The starting design is an 88-residue helical minibinder directed at a universal stress protein from Thermodesulfobacteriota. Every structure and binding effect described here is predicted by computation, not measured.

Target sequence: MNWRLEKILFPYDGSEEAAQAIKPALYLAKRDNAEVICLYVIHLPSIWAAPFDVSREDLLESLKVEAEKVLAEVAQKFQEEGIKVSKLVKEGSPANEIARTASEEDVDLIVMSSHGRHSTKSYLGSVARGVLDRTHKSVLIVKSPELPDPFEIP

Starting binder sequence: SPMVKALNLLKNFLSSNKEAADLIQKEIEKVKKIKTEDEKAEAVYKFLIDLAKFLGKQGDSEENIEEAFRVADAVAVLYGIEKIAANQ

Structure prediction before any mutation:
């Protein structure tokens, strides 16, 4: 078992929810001098994933431009603290692509938020749940305090 | 109209949810009467956010809820619309 982190995968979709994981990822990367891979997964709507939908190319190009901008902004936060950072854009189902990237890059830890841009008021979003179901890698799920604590005493 | 096409495709995707399909059909008829594609896209974006929230309240599948949100985000990106937070 390797307790020293050398490589952290940081999935990020640009949302305020996903941003909750930035500080924990930064803390861990600084502590172990780990490099951080910032990953943005483009998830096309199923209605536009059809091979004959000509608008798919326009949508994909627009999403790539947004992804590059979002990744550049978050990568800068790590770089300002002296962290070695790489940026990856993938297309596909976020849970699948996060798990696949974690394996391909042989990361030590995935650090991600419990929630992303499309999360409902559950305690664990579908992407985070999906990653936990698919990966053999260790995962740190960063939780948001937005949901009521059912054990909180008035 | 690209917006009408997107709504029809989503209606078919959600065809097992008759109430959602009816809401989409009503929006199609409204959107057909809108003058410009930018105004159509604005109306469709707002409708899709409301639809996704409606699906959530109904207890529809995560797949259906997420698809409605993904289509909304796609419309926003294609037409330069400022996105509304999903939890509002």
């Amino acid at each position: 078992m390797n307790w020293r982190l050398e490589k952290i995968l940081f999935p990020y979709d640009g949302s305020e929810e996903a941003a909750q994981a930035i500080k924990p990822a930064l803390y861990l990367a600084k502590r172990d001098n780990a490099e951080v891979i910032c990953l943005y997964v483009i998830h096309l709507p199923s209605i536009w994933a059809a091979p004959f939908d000509v608008s798919r190319e326009d949508l994909l190009e627009s999403l790539k431009v947004e992804a590059e901008k979002v990744l550049a902004e978050v990568a800068q936060k790590f770089q300002e603290e002296g962290i070695k950072v790489s940026k990856l854009v993938k297309e596909g189902s976020p849970a699948n692509e996060i798990a696949r990237t974690a394996s391909e890059e042989d990361v030590d830890l995935i650090v991600m938020s419990s929630h992303g841009r499309h999360s409902t008021k559950s305690y664990l979003g579908s992407v985070a749940r999906g990653v936990l179901d698919r990966t053999h890698k260790s995962v740190l799920i960063v939780k948001s305090p937005e949901l009521p604590d059912p054990f909180e005493i008035p | 109209s690209p917006m009408v096409k997107a709504l029809n495709l989503l209606k078919n995707f959600l065809s097992s949810n008759k109430e959602a399909a009816d809401l989409i059909q009503k929006e199609i008829e409204k959107v057909k009467k809108i003058k410009t594609e930018d105004e159509k896209a604005e109306a469709v974006y707002k409708f899709l956010i409301d639809l996704a929230k409606f699906l959530g309240k109904q207890g529809d599948s995560e797949e259906n809820i997420e698809e409605a949100f993904r289509v909304a985000d796609a419309v926003a990106v294609l037409y330069g619309i400022e996105k509304i937070a999903a939890n509002q």

Helix 4 of the binder supplies most of the interface. Its Glu67, Arg70 and Val71 meet the target stretch from His43 to Ile47, while Ala74, Val77 and Leu78 cover target Trp48, Leu59, Ser62 and Leu63. Binder Phe69 and Asp73 flank target His118, and binder Glu62 and Glu66 reach target Arg129 and Ser126. From helix 1, Leu9 and Phe13 rest against target Ile47, and Lys5 pairs with target Asp53. All substitutions are in the binder.

## Step 1: positions 62, 73 and 77

In p.Glu62Tyr + p.Asp73Thr + p.Val77Phe, helix 4 changes where it forms a salt bridge with target Arg129, hydrogen-bonds to His118 and touches Ser62 and Leu63. Predicted binding is far worse than that of the starting design. No reliable complex emerges, so removing acids cannot be distinguished from adding bulk.

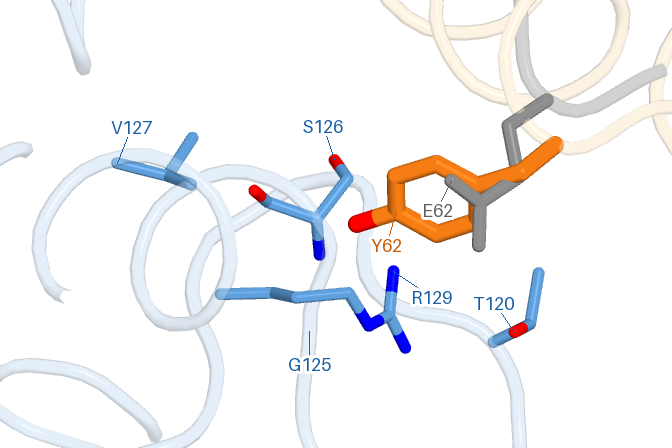
The p.Glu62Tyr substitution, overlaid on the earlier pose near target Ser126 and Arg129, with the old side chain gray, the new one orange and target residues blue. Dashes in these pictures mark polar contacts in a single prediction; the text counts only contacts that most of the models share.

## Step 2: positions 71 and 73

The pair p.Val71Gln + p.Asp73Glu alters the helix 4 residues facing target Pro45 and Ile47, and His118, respectively. In short, the prediction is weaker binding. Gln71 keeps its neighbours, but Glu73 leaves target His118 for Leu63. The longer acid may miss the hydrogen bond, and a polar glutamine may suit its greasy surroundings poorly.

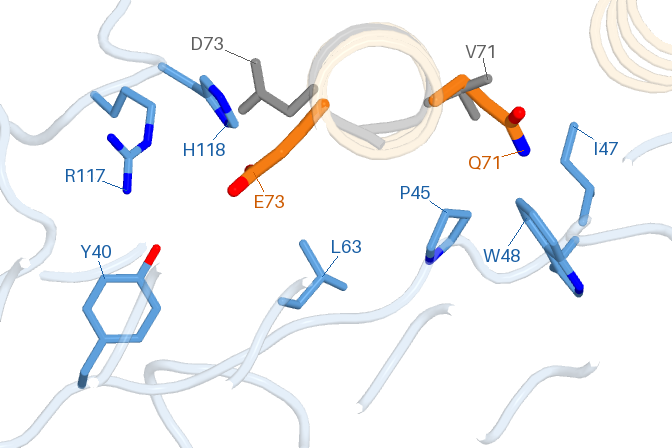
The p.Val71Gln + p.Asp73Glu substitutions near target Pro45, Ile47, Leu63 and His118.

## Step 3: positions 9 and 73

With p.Leu9Ile + p.Asp73Thr, the changes fall on a helix 1 contact with target Ile47 and on the partner of target His118. This variant is a weaker predicted binder than the starting design. Ile9 adds target Pro51, but Thr73 only grazes Leu63, and the bonds to target Arg129 and Ser126 disappear. Losing His118 is a plausible cause shared with step 2.

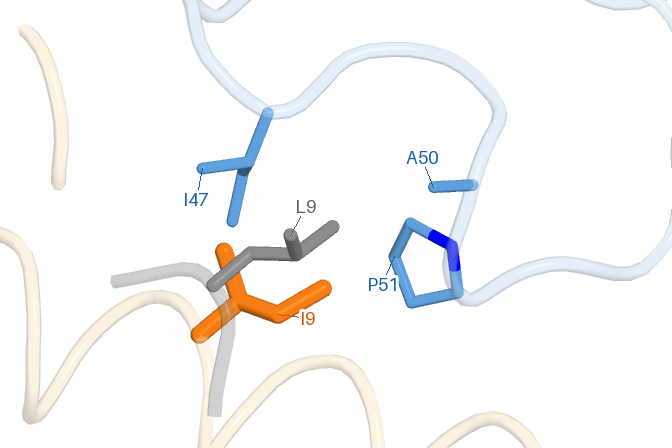
The p.Leu9Ile substitution beside target Ile47 and Pro51.

## Step 4: positions 13 and 65

Next, p.Phe13Val + p.Ile65Lys replaces a ring lying against target Ser46 and Ile47, and a side chain that skims Thr120. Modelled binding is on par with the starting design, which is retained. Val13 still meets target Ile47, and Lys65 stays peripheral. The bonds to target Arg129 and Ser126 lapse again, suggesting that they are dispensable or offset by new helix 1 contacts with target Pro51 and Phe52.

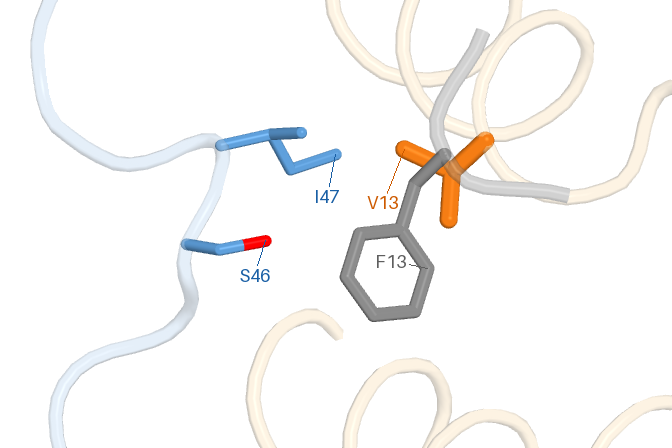
The p.Phe13Val substitution beside target Ser46 and Ile47.

## Step 5: positions 6, 67 and 75

In p.Ala6Tyr + p.Glu67Arg + p.Val75Ala, the original Ala6 brushes target Ile47 and Val75 has no regular partner. Glu67 hydrogen-bonds to the target's Ser46 side chain and the backbone of Ser46 and Ile47. The computed verdict is much weaker binding, and the binder's placement becomes uncertain. Arginine cannot accept hydrogen bonds as glutamate does, which makes it a suspect, although the bulky tyrosine may contribute.

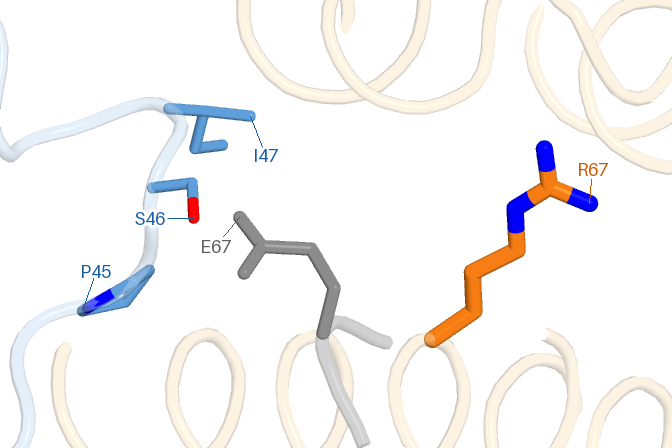
The p.Glu67Arg substitution, overlaid on the earlier pose beside target Pro45, Ser46 and Ile47.

## Step 6: positions 9 and 56

The pair p.Leu9Ala + p.Gly56Asp shortens a side chain touching target Ile47 and adds one in helix 3, where glycine has no lasting contact. The variant is a stronger predicted binder than the starting design, and both substitutions are carried forward. Ala9 meets target Ile47 and Pro51, while Asp56 hydrogen-bonds to target Thr120. Closer seating of helix 1, the new bond, or both could account for this.

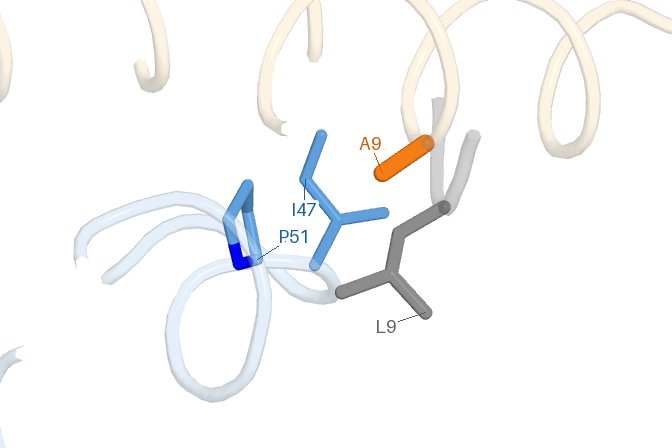
The p.Leu9Ala substitution beside target Ile47 and Pro51.

## Step 7: positions 6, 19 and 83

In p.Ala6Ile + p.Glu19Asp + p.Lys83Phe, the outgoing Ala6 now touches target Phe52, Glu19 has no stable contact, and the loop residue Lys83 sits against the like-charged target Arg117. Predicted binding is better than that of the best design so far, and all three are kept. Ile6 reaches target Trp48, Phe83 lies against Arg117, and Asp19 remains uninvolved. Added hydrophobic contact and relief of charge repulsion are both reasonable explanations.

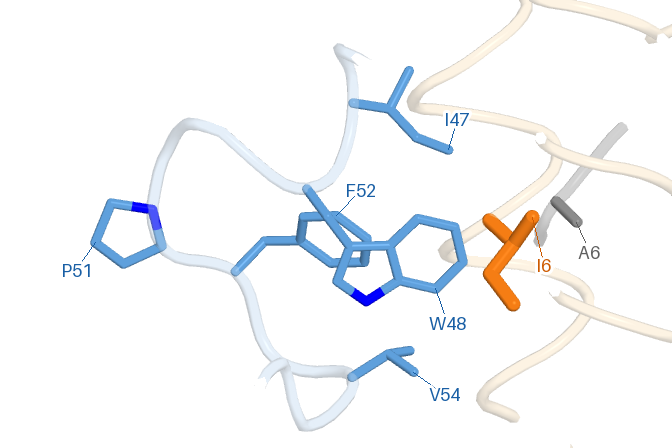
The p.Ala6Ile substitution near target Trp48, Phe52 and Val54.

## Step 8: positions 78 and 82

With p.Leu78Met + p.Glu82Pro, one change faces target Trp48 and Leu59, and the other affects a loop residue without a target partner. The prediction is improved binding, and both substitutions join the best design so far. The partners are unchanged, so contacts do not explain the gain. Flexible methionine might fit more snugly, or proline might stiffen the loop.

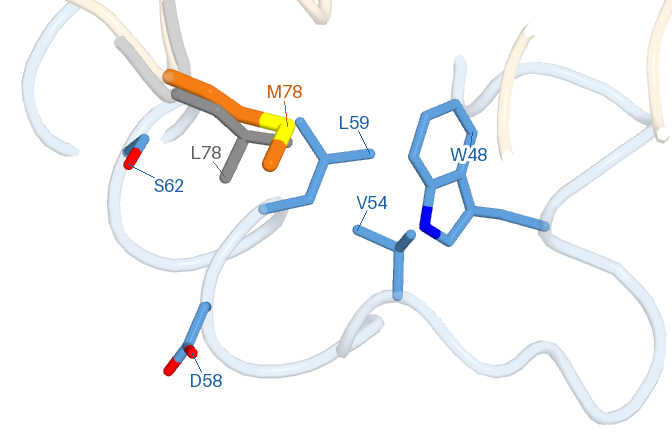
The p.Leu78Met substitution beside target Trp48 and Leu59.

## Step 9: positions 10 and 62

The pair p.Leu10Ile + p.Glu62Val replaces a glancing contact with target Ile47 and the acid paired with target Arg129. This variant is expected to bind more weakly than the best design so far. Ile10 remains marginal, and Val62 merely brushes target Ser126. The lost salt bridge may matter here, though step 4 shows that its absence is not always costly.

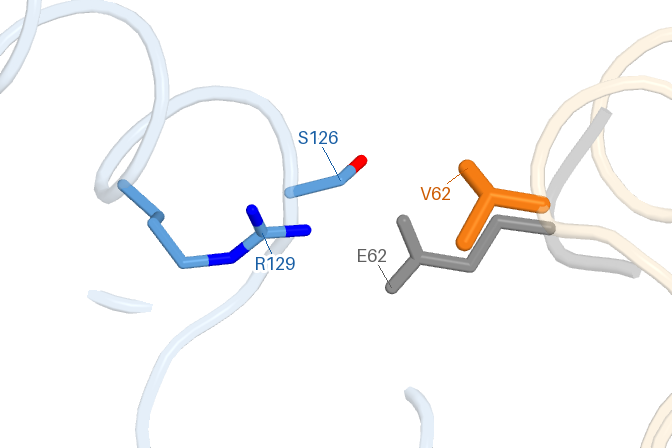
The p.Glu62Val substitution near target Ser126 and Arg129.

## Step 10: positions 6 and 66

In p.Ile6Phe + p.Glu66Arg, the outgoing isoleucine by now nestles among target Trp48, Phe52 and Val54, and the glutamate hydrogen-bonds to target Ser126. Modelled binding is far worse than that of the best design so far. The binder shifts: Phe6 meets target Ile47 and Phe52, Arg66 makes only faint contacts, and the salt bridge to target Asp53 breaks. Either the larger ring or the reversed charge could displace it.

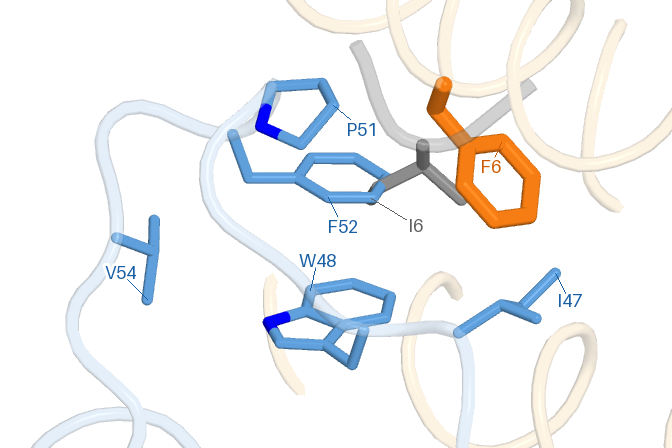
The p.Ile6Phe substitution near target Ile47, Trp48, Phe52 and Val54.

## Step 11: positions 9 and 77

With p.Ala9Ile + p.Val77Ser, the changes face target Ile47 and the patch of target Ser62, Leu63 and Glu66. In brief, much weaker binding is predicted. Ser77 hydrogen-bonds to target Ser62, and Ile9 adds target Phe52, but helix 1 loses touch with target Ser46 and Val54. The new polar bonds may not repay the lost hydrophobic cover, and isoleucine may crowd helix 1.

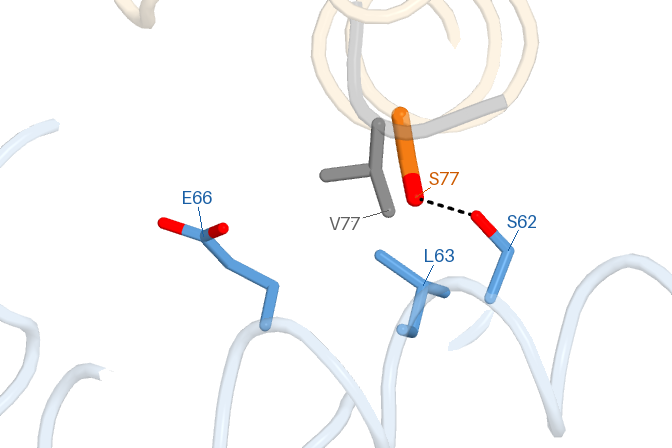
The p.Val77Ser substitution beside target Ser62, Leu63 and Glu66.

## Step 12: positions 6 and 83

The pair p.Ile6Leu + p.Phe83Lys reshapes the contact with target Trp48, Phe52 and Val54, and restores lysine beside target Arg117. The variant is a weaker computed binder than the best design so far. Leu6 retains only target Trp48. Lys83 pairs with target Glu66 but again approaches Arg117, whose salt bridge to binder Asp73 is lost. Poorer shape matching and renewed repulsion would both agree with step 7.

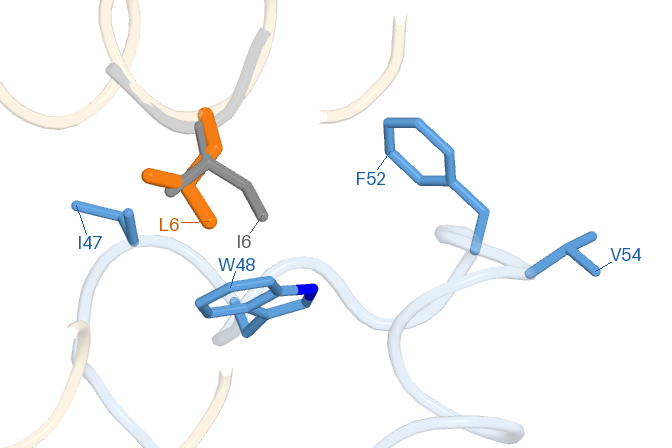
The p.Ile6Leu substitution near target Trp48, Phe52 and Val54.

## Step 13: positions 62 and 74

In p.Glu62Asp + p.Ala74Glu, the partner of target Arg129 is shortened, and an acid replaces the methyl group against target Trp48 and Leu59. Predicted binding falls far below that of the best design so far. Asp62 preserves the salt bridge, whereas Glu74 leaves target Trp48 and bonds to the backbone of Ala49. A long, charged side chain in this hydrophobic site seems the likelier problem.

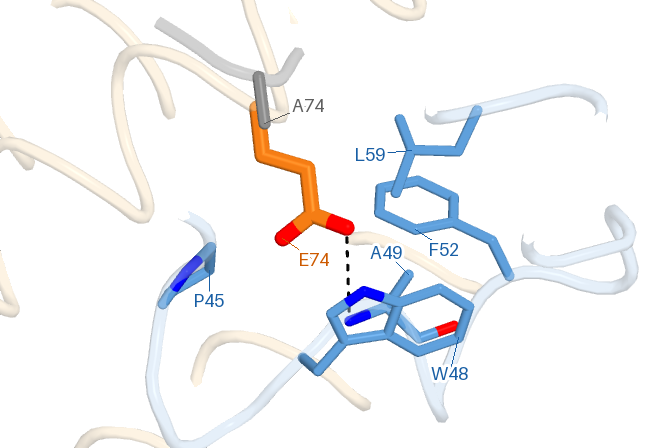
The p.Ala74Glu substitution near target Trp48, Ala49, Phe52 and Leu59.

## Step 14: positions 62, 70 and 73

The combination p.Glu62Arg + p.Arg70Lys + p.Asp73Ile changes the partners of target Arg129, of His43 and Pro45, and of Arg117 and His118, respectively. The computed outlook is much weaker binding, with no dependable arrangement of the two chains. Removing acids and adding positive charge opposite target arginines probably works against association.

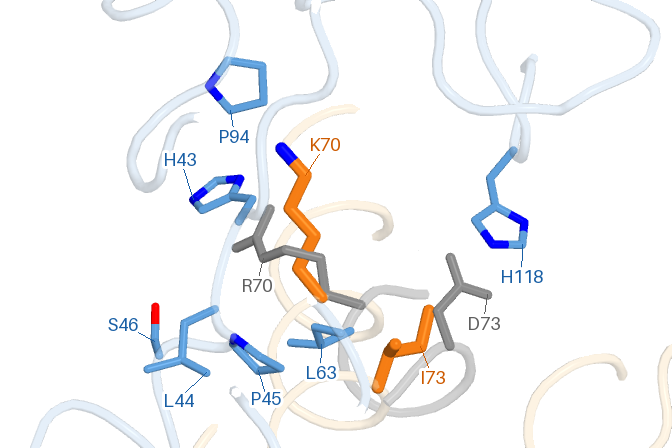
The p.Arg70Lys + p.Asp73Ile substitutions, overlaid on the earlier pose near target His43, Pro45 and His118.

## Step 15: positions 69 and 83

With p.Phe69Tyr + p.Phe83Tyr, the rings against target His118 and Arg117 each acquire a hydroxyl. The variant is essentially no different in predicted binding from the best design so far, and is not adopted. Both tyrosines keep the same partners, suggesting that the rings provide the contact and the hydroxyls add little.

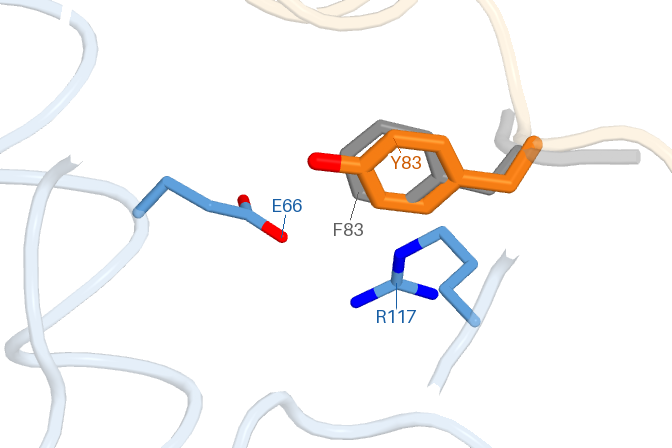
The p.Phe83Tyr substitution near target Glu66 and Arg117.

## Step 16: positions 62 and 67

The pair p.Glu62Leu + p.Glu67Val replaces the acids bonded to target Arg129 and to Ser46 and Ile47. Modelled binding is far worse than that of the best design so far. Leu62 only skims the target, and Val67 touches target Ile47 without hydrogen bonds. The drop exceeds that of step 9, which also removes Glu62, pointing tentatively to the Glu67 network.

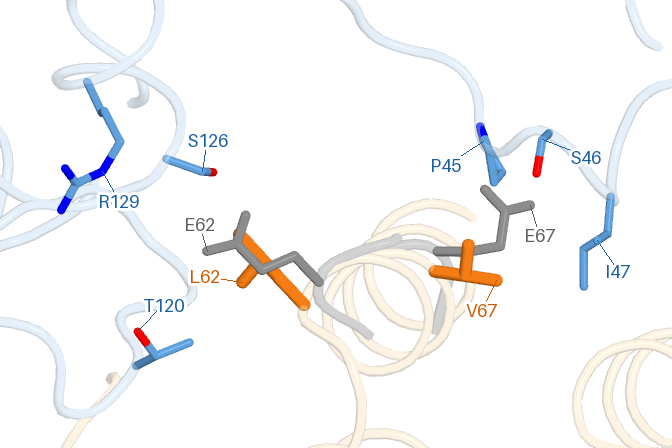
The p.Glu62Leu + p.Glu67Val substitutions near target Ser46, Ile47, Ser126 and Arg129.

## Step 17: positions 74 and 78

In p.Ala74Pro + p.Met78Leu, both original residues rest against target Trp48 and Leu59. The upshot is much weaker predicted binding. Both replacements keep those partners, so these contacts do not explain the loss. Proline lacks the backbone hydrogen that helical bonding needs and may distort helix 4, while leucine may undo some of the gain from step 8.

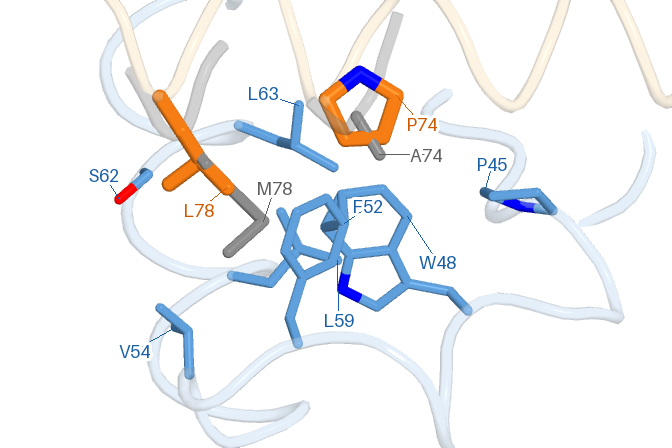
The p.Ala74Pro + p.Met78Leu substitutions beside target Pro45, Trp48 and Leu59.

## Step 18: positions 10 and 86

With p.Leu10Trp + p.Ala86Arg, larger residues replace light contacts from helix 1 to target Ile47 and from the terminal loop to target Glu17 and Arg117. This variant is a weaker predicted binder than the best design so far. Trp10 hydrogen-bonds to the target's Ile47 backbone, and Arg86 forms salt bridges with target Glu17 and Glu146. However, binder positions 6, 9 and 13 lose contacts, so the additions may come at the expense of helix 1's fit.

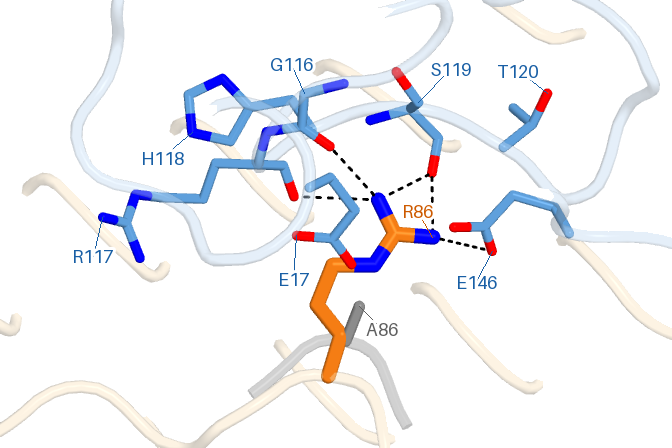
The p.Ala86Arg substitution near target Glu17, Arg117, Ser119 and Glu146.

## What the target asks of a binder

The best design overall comes from step 8 and carries p.Ala6Ile + p.Leu9Ala + p.Glu19Asp + p.Gly56Asp + p.Leu78Met + p.Glu82Pro + p.Lys83Phe. Its interface is modelled with confidence, and its predicted binding is far better than that of the starting design.

Final binder sequence: SPMVKILNALKNFLSSNKDAADLIQKEIEKVKKIKTEDEKAEAVYKFLIDLAKFLDKQGDSEENIEEAFRVADAVAVMYGIPFIAANQ

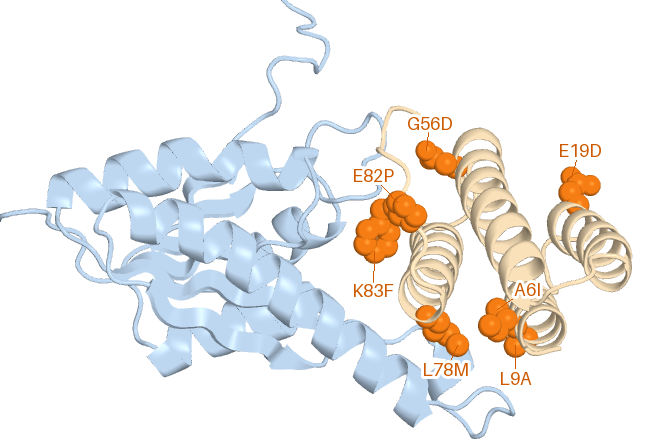
The final complex, with the target pale blue, the binder pale orange and side chains that differ from the start shown as orange spheres.

Because substitutions are always combined, the preferences at individual positions remain inferences. Against the target's hydrophobic surface of Pro45, Ile47, Trp48, Phe52, Val54, Leu59 and Leu63, the predictions favor closely fitting nonpolar residues: isoleucine at binder position 6, alanine at 9 and 74, valine at 71 and 77, and methionine at 78. Position 13 appears to accept phenylalanine or valine.

Around this core, they favor keeping binder Glu67 for target Ser46 and the adjacent backbone, Asp73 for target Arg117 and His118, and, less certainly, Glu62 and Glu66 for target Arg129 and Ser126. Binder Lys5 and Arg70 retain their bonds to target Asp53 and His43, and either phenylalanine or tyrosine suits binder positions 69 and 83.

The predictions disfavor aromatic bulk at binder position 6, polar residues or proline in the hydrophobic face of helix 4, and positive charge opposite the target's arginines. New hydrogen bonds and salt bridges seem a poor exchange when they disturb the existing fit.